Researcher: How does a nanobody grip a site made mostly of strands, where methionine and tyrosine side chains lie among arginines and acidic residues? It has to cover the greasy parts while finding partners for the charges. The target is a transposase from Actinomycetota, possibly just one domain of it.

Target sequence: MADATERQALAEMTEERGWTRRVTDRVDIYLRGAARIRVIWQGEEAISGGSRYHDDGMEQYTRDLATVKGWLTH

Starting nanobody: EVQLVESGGGLVQPGGSLRLSCAASGFTVSSSGMGWFRQAPGQEREFVAWISGRTGRTYYSDSAKGRFTISRDNAKNTVYLQMNSLKPEDTGVYFCAKIDLDPSDPDFDDSWGQGTQVTVSS

Co-folded model of the target and the binder:
Amino acid sequence: MADATERQALAEMTEERGWTRRVTDRVDIYLRGAARIRVIWQGEEAISGGSRYHDDGMEQYTRDLATVKGWLTH
Amino acid sequence: EVQLVESGGGLVQPGGSLRLSCAASGFTVSSSGMGWFRQAPGQEREFVAWISGRTGRTYYSDSAKGRFTISRDNAKNTVYLQMNSLKPEDTGVYFCAKIDLDPSDPDFDDSWGQGTQVTVSS
């Protein structure tokens, strides 16, 4: 049984919650209304950065994948 | 090559002020989102202040509102953080960052400076 990568699993989980994902190489940009979450992957299992925005204003930054998951499950 | 160099940190008493500078090279500061972040030992790096490249609007964390001001000087290609009414909890390493919000720019990473230490202690 093959397991999804962290990147794939996050994409699947967020689709259920109404996020639109835009993929460019190692960058995922998640969009929902005025909310934008930008995730920079290092491989498929870890992130090198995550940032959360409302319109063009940054609200938070993290390097912790669990924190990014929390943002996207809200 | 993008480089960000922070300066202006130091030791200051509670209630004091500091102005941090972030000298940028390899890009124009007005063309990208820029921000200030801070990190205390054992803590996650925390958002402090942001200036949008597209609109020039400024945004602040709850802890920074009313006390800190981000600004930029395009002629010097430099971003500033004016910090007033400093408190011991503001102690930490302050980082300047370039974070591009443009979803059509696929080839950038976040760019960070080396950090400058701010210590607020009586």
């Amino acid at each position: 049984m093959a397991d999804a990568t962290e990147r794939q699993a996050l994409a699947e989980m967020t689709e259920e919650r109404g996020w639109t994902r835009r993929v460019t190489d190692r960058v995922d940009i998640y969009l929902r209304g005025a909310a934008r979450i930008r995730v920079i992957w290092q491989g498929e299992e870890a992130i090198s950065g995550g940032s959360r925005y409302h319109d063009d204003g940054m609200e938070q930054y993290t390097r912790d994948l669990a924190t990014v998951k929390g943002w996207l499950t809200h | 090559e993008v480089q960000l160099v922070e300066s202006g940190g130091g030791l200051v008493q509670p209630g004091g002020s500091l102005r941090l500078s972030c000298a940028a090279s390899g890009f124009t500061v007005s063309s990208s989102g820029m921000g200030w972040f801070r990190q205390a030992p054992g803590q996650e790096r925390e958002f402090v202040a942001w200036i949008s490249g597209r609109t020039g609007r400024t945004y602040y964390s709850d802890s920074a509102k009313g006390r800190f001001t981000i600004s930029r000087d395009n002629a010097k290609n430099t971003v500033y953080l004016q910090m007033n009414s400093l408190k011991p909890e503001d102690t930490g390493v302050y980082f300047c960052a370039k974070i591009d919000l443009d979803p059509s720019d696929p080839d950038f990473d976040d760019s960070w400076g080396q950090g400058t230490q701010v210590t607020v202690s009586s």

Modeller: Every structure and binding effect here is a model's prediction, and none is an experimental finding. Numbering is sequential along each chain, with no antibody scheme. Each round makes mutations in the template, the best binder so far.

At the start, the binder's framework residues Phe37, Phe47 and Trp112 cover the patch around target Met58 and Tyr61. CDR2 gathers around target Asp56, while CDR3 reaches target Arg26, Arg36 and Arg38.

Researcher: Round 1 makes Trp50Phe, Ser52Gln, Pro106Lys and Asp110Ile. Trp50 lies against target Tyr53, Gly57 and Met58, and both it and Ser52 hydrogen-bond to target Asp56. Asp110 bonds to target Arg38 and Tyr61, while Pro106 has no steady partner. What happens?

Modeller: The set is expected to hurt, and no reliable pose emerges. Phenylalanine lacks tryptophan's hydrogen-bond donor and isoleucine cannot form a salt bridge, so either loss could contribute.

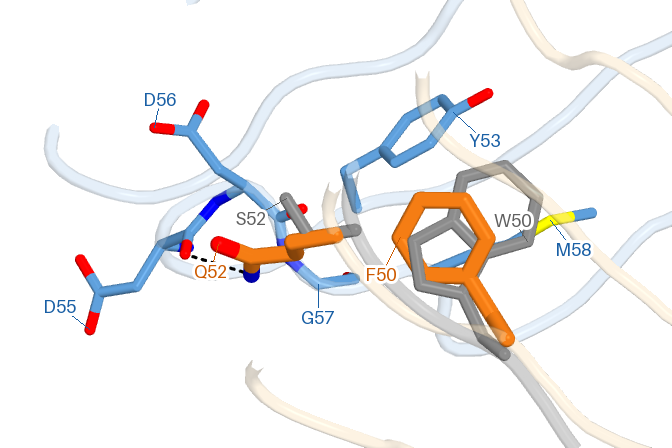
Trp50Phe and Ser52Gln, with old side chains gray, new ones orange, and target residues including Tyr53, Asp56 and Met58 blue. Dashes in these pictures mark polar contacts in a single prediction; a bond that most other predictions lack is treated as absent in the text.

Researcher: Round 2 combines Tyr59Val, Ile99Pro, Leu101Phe and Pro103Gln. On the target, Tyr59 meets Asp56 and Gly57, Ile99 meets Met58 and Tyr61, Leu101 meets Arg36, Tyr53 and Asp56, and Pro103 meets Ile29.

Modeller: This variant is less likely to bind, by the model, and its placement is uncertain. Proline might distort CDR3, though the mutations cannot be separated.

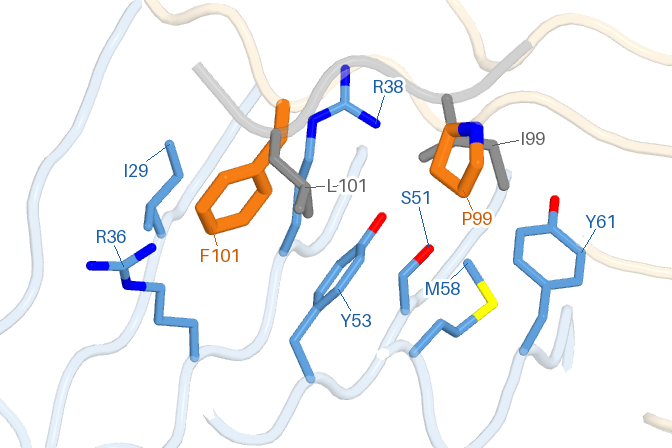
Leu101Phe and Ile99Pro near target Arg36, Tyr53, Met58 and Tyr61.

Researcher: What about Leu101Ile and Asp109Glu in round 3? Leu101's backbone hydrogen-bonds to target Arg36, and Asp109 forms a salt bridge with target Arg26.

Modeller: The pair is computed to be about neutral, so the template stays. Ile101 retains only the contact with target Tyr53, while Glu109 keeps the bridge. Preserving hydrophobicity and charge probably limits the effect.

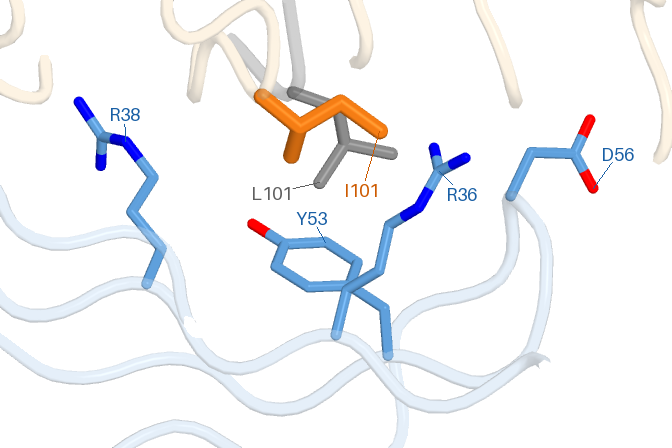
Leu101Ile beside target Arg36, Arg38, Tyr53 and Asp56.

Researcher: Round 4 makes Trp50Leu, Ser52Asn, Asp100Glu and Asp110Trp. Asp100 only grazes target Arg38, while the other three bond to target Asp56 or Arg38.

Modeller: The combination is computed to be unfavorable, with no dependable pose. Plausible costs are the loss of the broad ring at binder position 50 and the charge at 110.

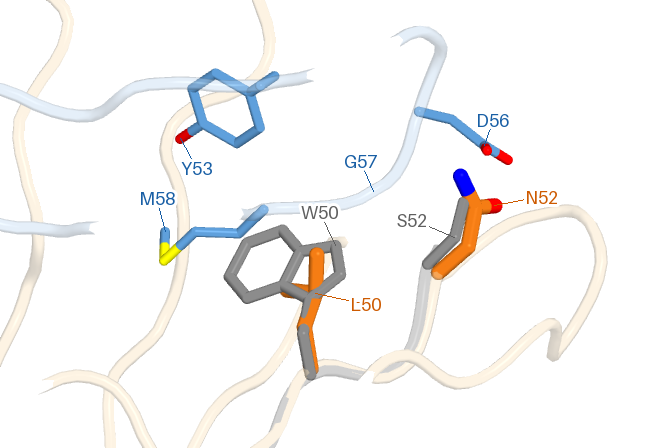
Trp50Leu and Ser52Asn, overlaid on the template's pose, with target Tyr53, Asp56 and Met58.

Researcher: Round 5 pairs Tyr59Leu with Leu101Phe. Tyr59 hydrogen-bonds to target Asp56, and Leu101 rests against that aspartate and target Tyr53.

Modeller: Together they are expected to hurt. The complex is too uncertain to read, but leucine cannot replace tyrosine's hydroxyl, and phenylalanine may fit poorly at 101.

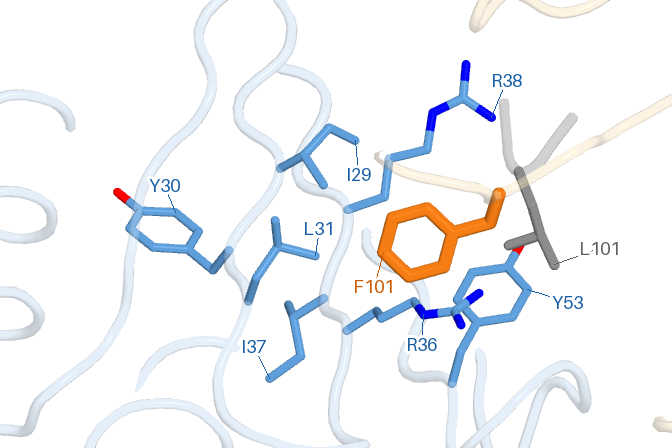
Leu101Phe among target Ile29, Leu31, Arg36, Arg38 and Tyr53.

Researcher: And round 6, Leu101Tyr with Phe108Tyr? Leu101 adjoins target Arg36, Tyr53 and Asp56, and Phe108 leans on target Arg38.

Modeller: Binding is about as likely as before, by the model, and neither is kept. Tyr101 has no steady contact, and Tyr108 just brushes target Arg26, Arg38 and Ile40. The original contacts therefore seem dispensable in this template.

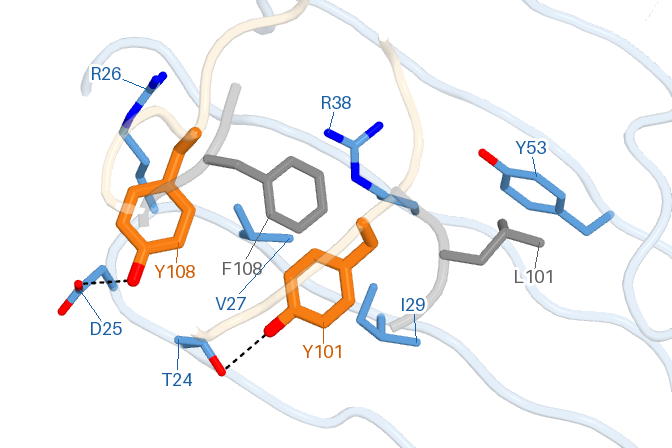
Leu101Tyr and Phe108Tyr with target Arg26, Ile29, Arg38 and Tyr53.

Researcher: Round 7 brings Ser52Ile and Pro106Leu. Ser52 hydrogen-bonds to target Asp56, whereas Pro106 touches nothing consistently.

Modeller: By the model, this binder is less likely to bind, and it finds no settled position. A branched hydrocarbon may deprive the carboxylate of a partner, although replacing proline could also alter CDR3.

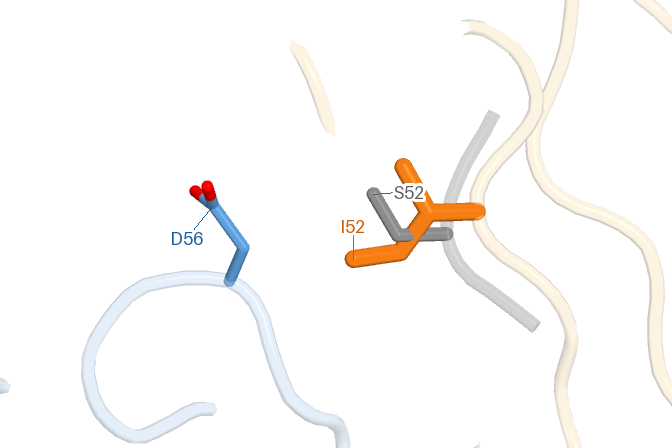
Ser52Ile next to target Asp56.

Researcher: In round 8, Pro103Gln and Phe108Tyr replace residues lying on target Ile29 and Arg38, respectively. How do they fare?

Modeller: They are expected to make little difference, and the template stands. Gln103 skims target Val27 and Arg38. Tyr108 meets target Ile40 and makes a backbone hydrogen bond to target Arg26, while binder Asp102 gains a salt bridge to target Arg36. These gains may offset the lost packing.

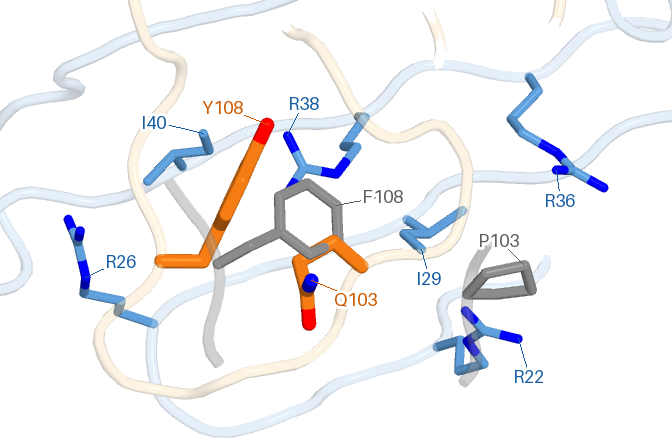
Phe108Tyr and Pro103Gln with target Arg26, Ile29, Arg38 and Ile40.

Researcher: Round 9 is Thr55Val with Asp110Thr. Thr55 hydrogen-bonds to target Asp56, and Asp110 engages target Arg38 and Tyr61.

Modeller: That pair is computed to be unfavorable and yields no trustworthy pose. Valine keeps threonine's shape without its hydroxyl, and Thr110 has no charge, so lost polar pairing is a reasonable guess.

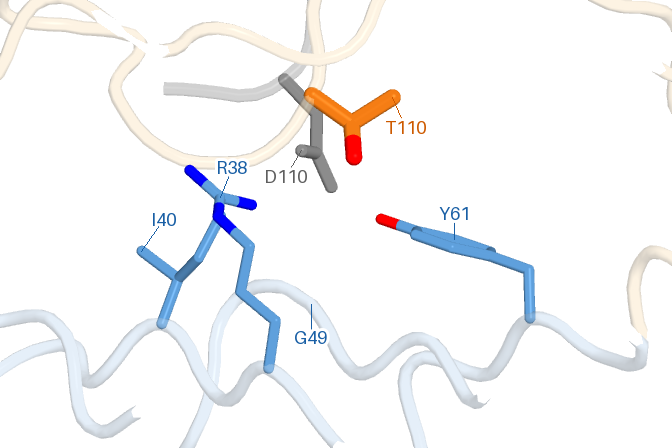
Asp110Thr, overlaid on the template's pose, near target Arg38, Ile40 and Tyr61.

Researcher: Round 10 makes Tyr59Gly, Leu101Lys, Pro106Ser and Phe108Ser. Tyr59 and Leu101 both touch target Asp56, Phe108 touches target Arg38, and Pro106 has no regular partner.

Modeller: The computed effect is roughly neutral, so none carries forward. Gly59, Ser106 and Ser108 hardly reach the target. However, Lys101 forms a salt bridge with target Asp56, and binder Arg57 and Asp109 gain hydrogen bonds, which may compensate. Tyr59 appears replaceable in this setting.

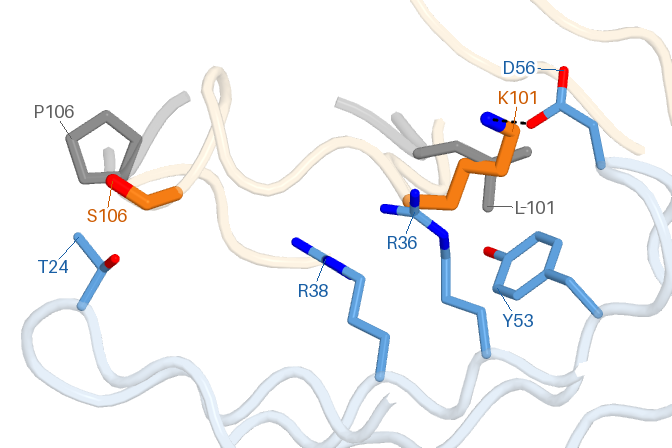
Leu101Lys and Pro106Ser with target Thr24, Tyr53 and Asp56.

Researcher: Round 11 pairs Ile99Phe with Ser104Asp. Ile99 sits against target Met58 and Tyr61, and Ser104 has no lasting contact.

Modeller: These mutations are expected to help, and both enter the template. Phe99 keeps those partners and adds target Ser51, although binder Asp110 loses target Tyr61. Asp104 makes no steady contact. The larger ring probably fills the patch better, but extra negative charge near the target's arginines could also contribute.

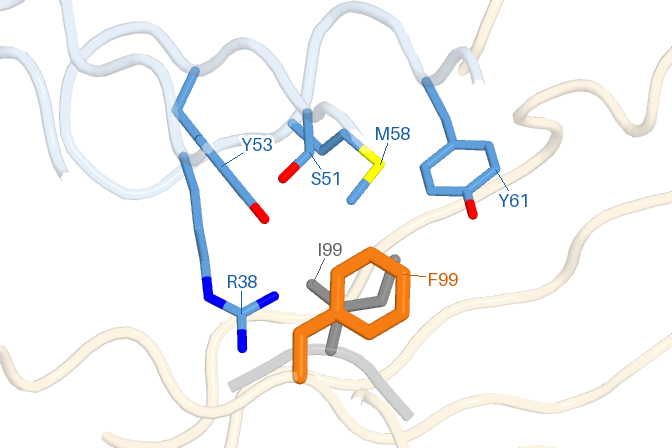
Ile99Phe among target Arg38, Ser51, Met58 and Tyr61.

Researcher: What of Pro106Glu and Phe108Leu in round 12? In this template, Pro106 only grazes target Thr24, and Phe108 only grazes target Arg38.

Modeller: The variant is more likely to bind, by the model, and becomes the template. Neither new residue has a steady partner, and binder Pro103 loses a backbone hydrogen bond to target Thr24. The contacts do not explain the gain.

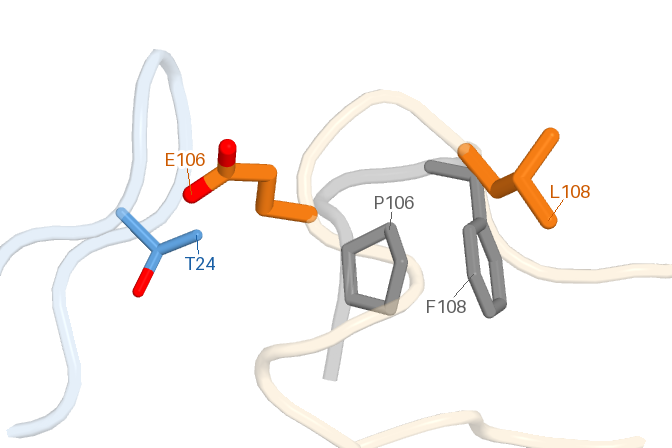
Phe108Leu and Pro106Glu with target Thr24.

Researcher: Round 13 makes Thr55Met, Phe99Tyr, Leu101Trp and Asp110Thr. On the target, Thr55 bonds to Asp56, Phe99 covers Ser51, Met58 and Tyr61, Leu101 rests on Arg36, and Asp110 meets Arg38 and Ile40.

Modeller: This set is expected to hurt badly, and no credible pose remains. It removes a hydroxyl and a charge while adding bulk, so both lost bonds and crowding are possible.

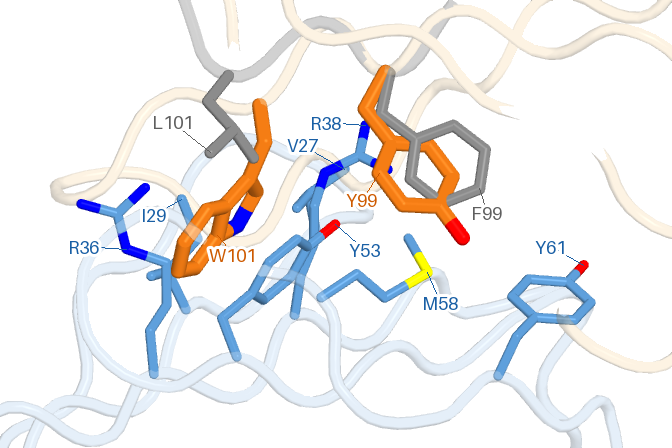
Phe99Tyr and Leu101Trp, overlaid on the template's pose, with target Arg36, Tyr53, Met58 and Tyr61.

Researcher: Round 14 combines Gly53Ala, Thr55Ser, Leu101Ile and Asp105Leu. Thr55 and Leu101 still meet target Asp56 and Arg36, respectively. Gly53 and Asp105 lack steady contacts.

Modeller: The combination is computed to be favorable, and all four join the template. Ile101 lies against target Arg36 and Tyr53, with a backbone hydrogen bond to that arginine. Ser55 merely brushes target Asp56, Leu105 skims target Thr24, and Ala53 has no stable partner.

Elsewhere, binder Asp104 gains a salt bridge to target Arg22, Leu108 reaches target Ile29, and Phe99 trades target Ser51 for Arg38. CDR3 may have settled differently as a whole. Leu101Ile also appeared in the neutral round 3, so it cannot take the credit alone.

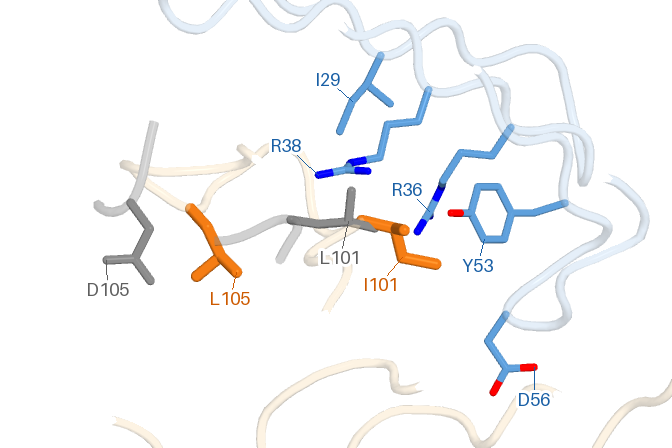
Leu101Ile and Asp105Leu with target Ile29, Arg36, Arg38 and Tyr53.

Researcher: Round 15 tries Phe99Ile and Pro103Asp. Phe99 now contacts target Arg38, Met58 and Tyr61, and Pro103 lies on target Arg22 and Ile29.

Modeller: By the model, this variant is far less likely to bind. Ile99 keeps target Met58 and Tyr61 but loses Arg38, and Asp103 scarcely reaches target Ile29. Binder Asp107 also comes close to target Asp25, and binder Arg57 loses a salt bridge to target Asp56. Reduced packing and repulsion between acids could both matter.

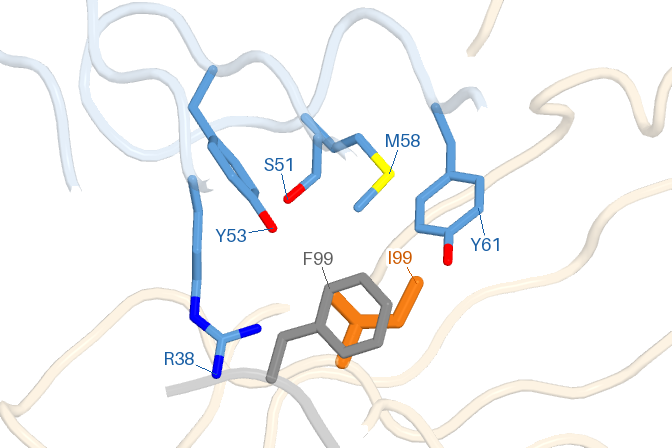
Phe99Ile beside target Arg38, Met58 and Tyr61.

Researcher: Round 16 makes Asp100Asn, Pro103Ser, Glu106Pro and Leu108Tyr. The backbones of Asp100 and Leu108 bond to target Arg38. Leu108 also covers target Val27 and Ile29, Pro103 meets target Arg22 and Ile29, and Glu106 grazes target Thr24.

Modeller: These are computed to be strongly unfavorable. Asn100 keeps its bond and Pro106 still grazes the target, but Ser103 and Tyr108 make only glancing contacts. Binder Asp104 loses its bridge, and binder Phe99 and Asp109 lose target Arg38. Tyr108 was tolerated earlier, which suggests that the cost depends on this loop arrangement or the accompanying mutations.

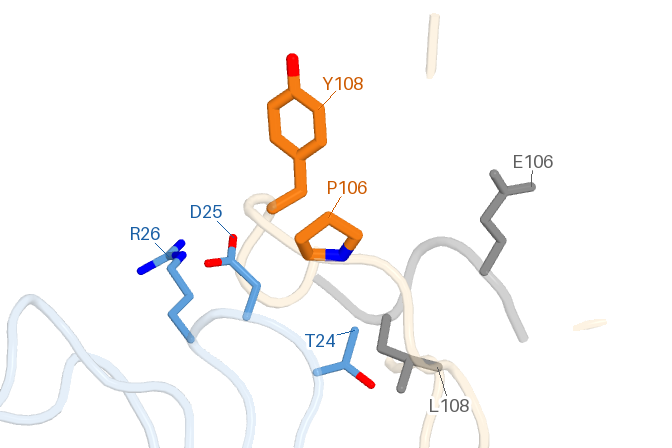
Leu108Tyr and Glu106Pro near target Thr24, Asp25 and Arg26, with the old binder overlaid on the new pose.

Researcher: And Trp50Lys with Phe99Glu in round 17? Both rings touch target Met58, with Trp50 also against target Tyr53 and Phe99 against target Arg38 and Tyr61.

Modeller: They are expected to hurt greatly, and the binder cannot be placed with confidence. Burying charges on this largely nonpolar patch probably strips away their water without replacing the aromatic packing.

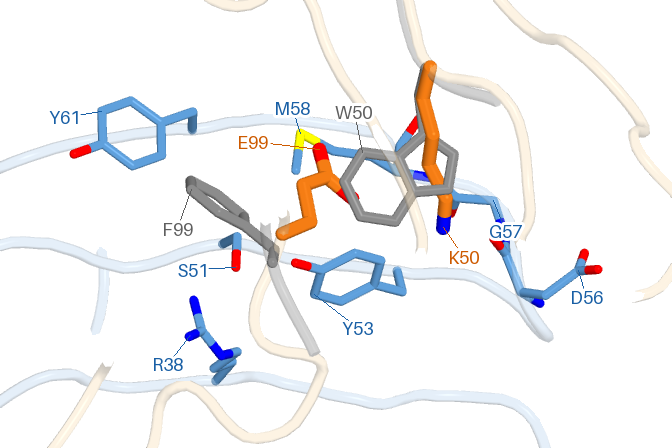
Trp50Lys and Phe99Glu, overlaid on the template's pose, with target Arg38, Tyr53, Met58 and Tyr61.

Researcher: Round 18 pairs Asp100Asn with Leu105Asp. Asp100 bonds through its backbone to target Arg38, and Leu105 lightly touches target Thr24.

Modeller: The result is less likely to bind, by the model. Asn100 preserves the bond, and Asp105 has no steady contact. Moving a negative charge along the loop may matter, but the contacts offer little explanation.

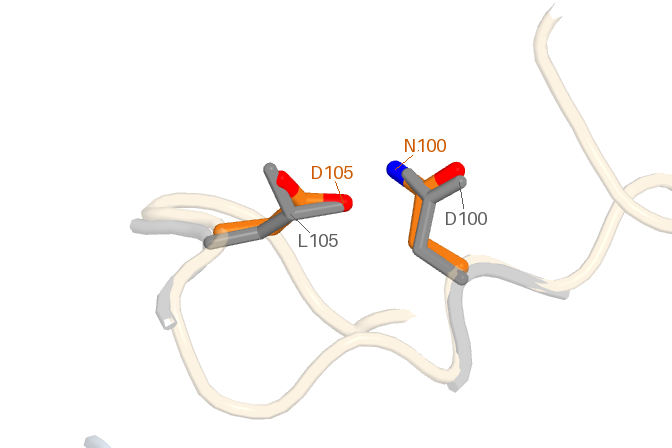
Asp100Asn and Leu105Asp, with no target residue near enough to be drawn.

Researcher: Which design comes out best overall?

Modeller: The template from round 14, which carries Gly53Ala, Thr55Ser, Ile99Phe, Leu101Ile, Ser104Asp, Asp105Leu, Pro106Glu and Phe108Leu. By the model, it is far more likely to bind than the starting nanobody, and its interface is predicted with moderate confidence.

Final sequence: EVQLVESGGGLVQPGGSLRLSCAASGFTVSSSGMGWFRQAPGQEREFVAWISARSGRTYYSDSAKGRFTISRDNAKNTVYLQMNSLKPEDTGVYFCAKFDIDPDLEDLDDSWGQGTQVTVSS

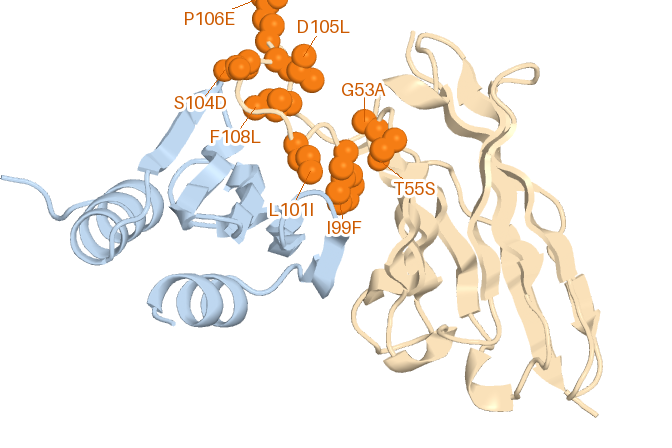
The whole final complex, with the target pale blue, the binder pale orange, and side chains that differ from the start as orange spheres.

Researcher: What does this target want from a binder?

Modeller: The mutations always came in groups, so preferences at single positions are inferences. The predictions favor aromatic cover over target Tyr53, Met58 and Tyr61, supplied by binder Phe37, Phe47, Trp50, Phe99 and Trp112. Around target Asp56, they favor hydrogen-bond donors and a positive charge, here binder Ser52, Tyr59 and Arg57.

In CDR3, they favor modestly sized nonpolar side chains: Ile101 against target Arg36 and Tyr53, and Pro103 and Leu108 around target Ile29. Binder Asp104 and Asp109 pair with target Arg22 and Arg26, while the binder's backbone at 100, 108 and 109 holds target Arg38.

The predictions argue against putting charges at binder positions 50 and 99, enlarging Ser52, or giving up CDR3's packing once it has formed. Replacing binder Asp110 also calls for caution, since every set that did so is computed to be unfavorable, even though it has no steady contact in the final complex.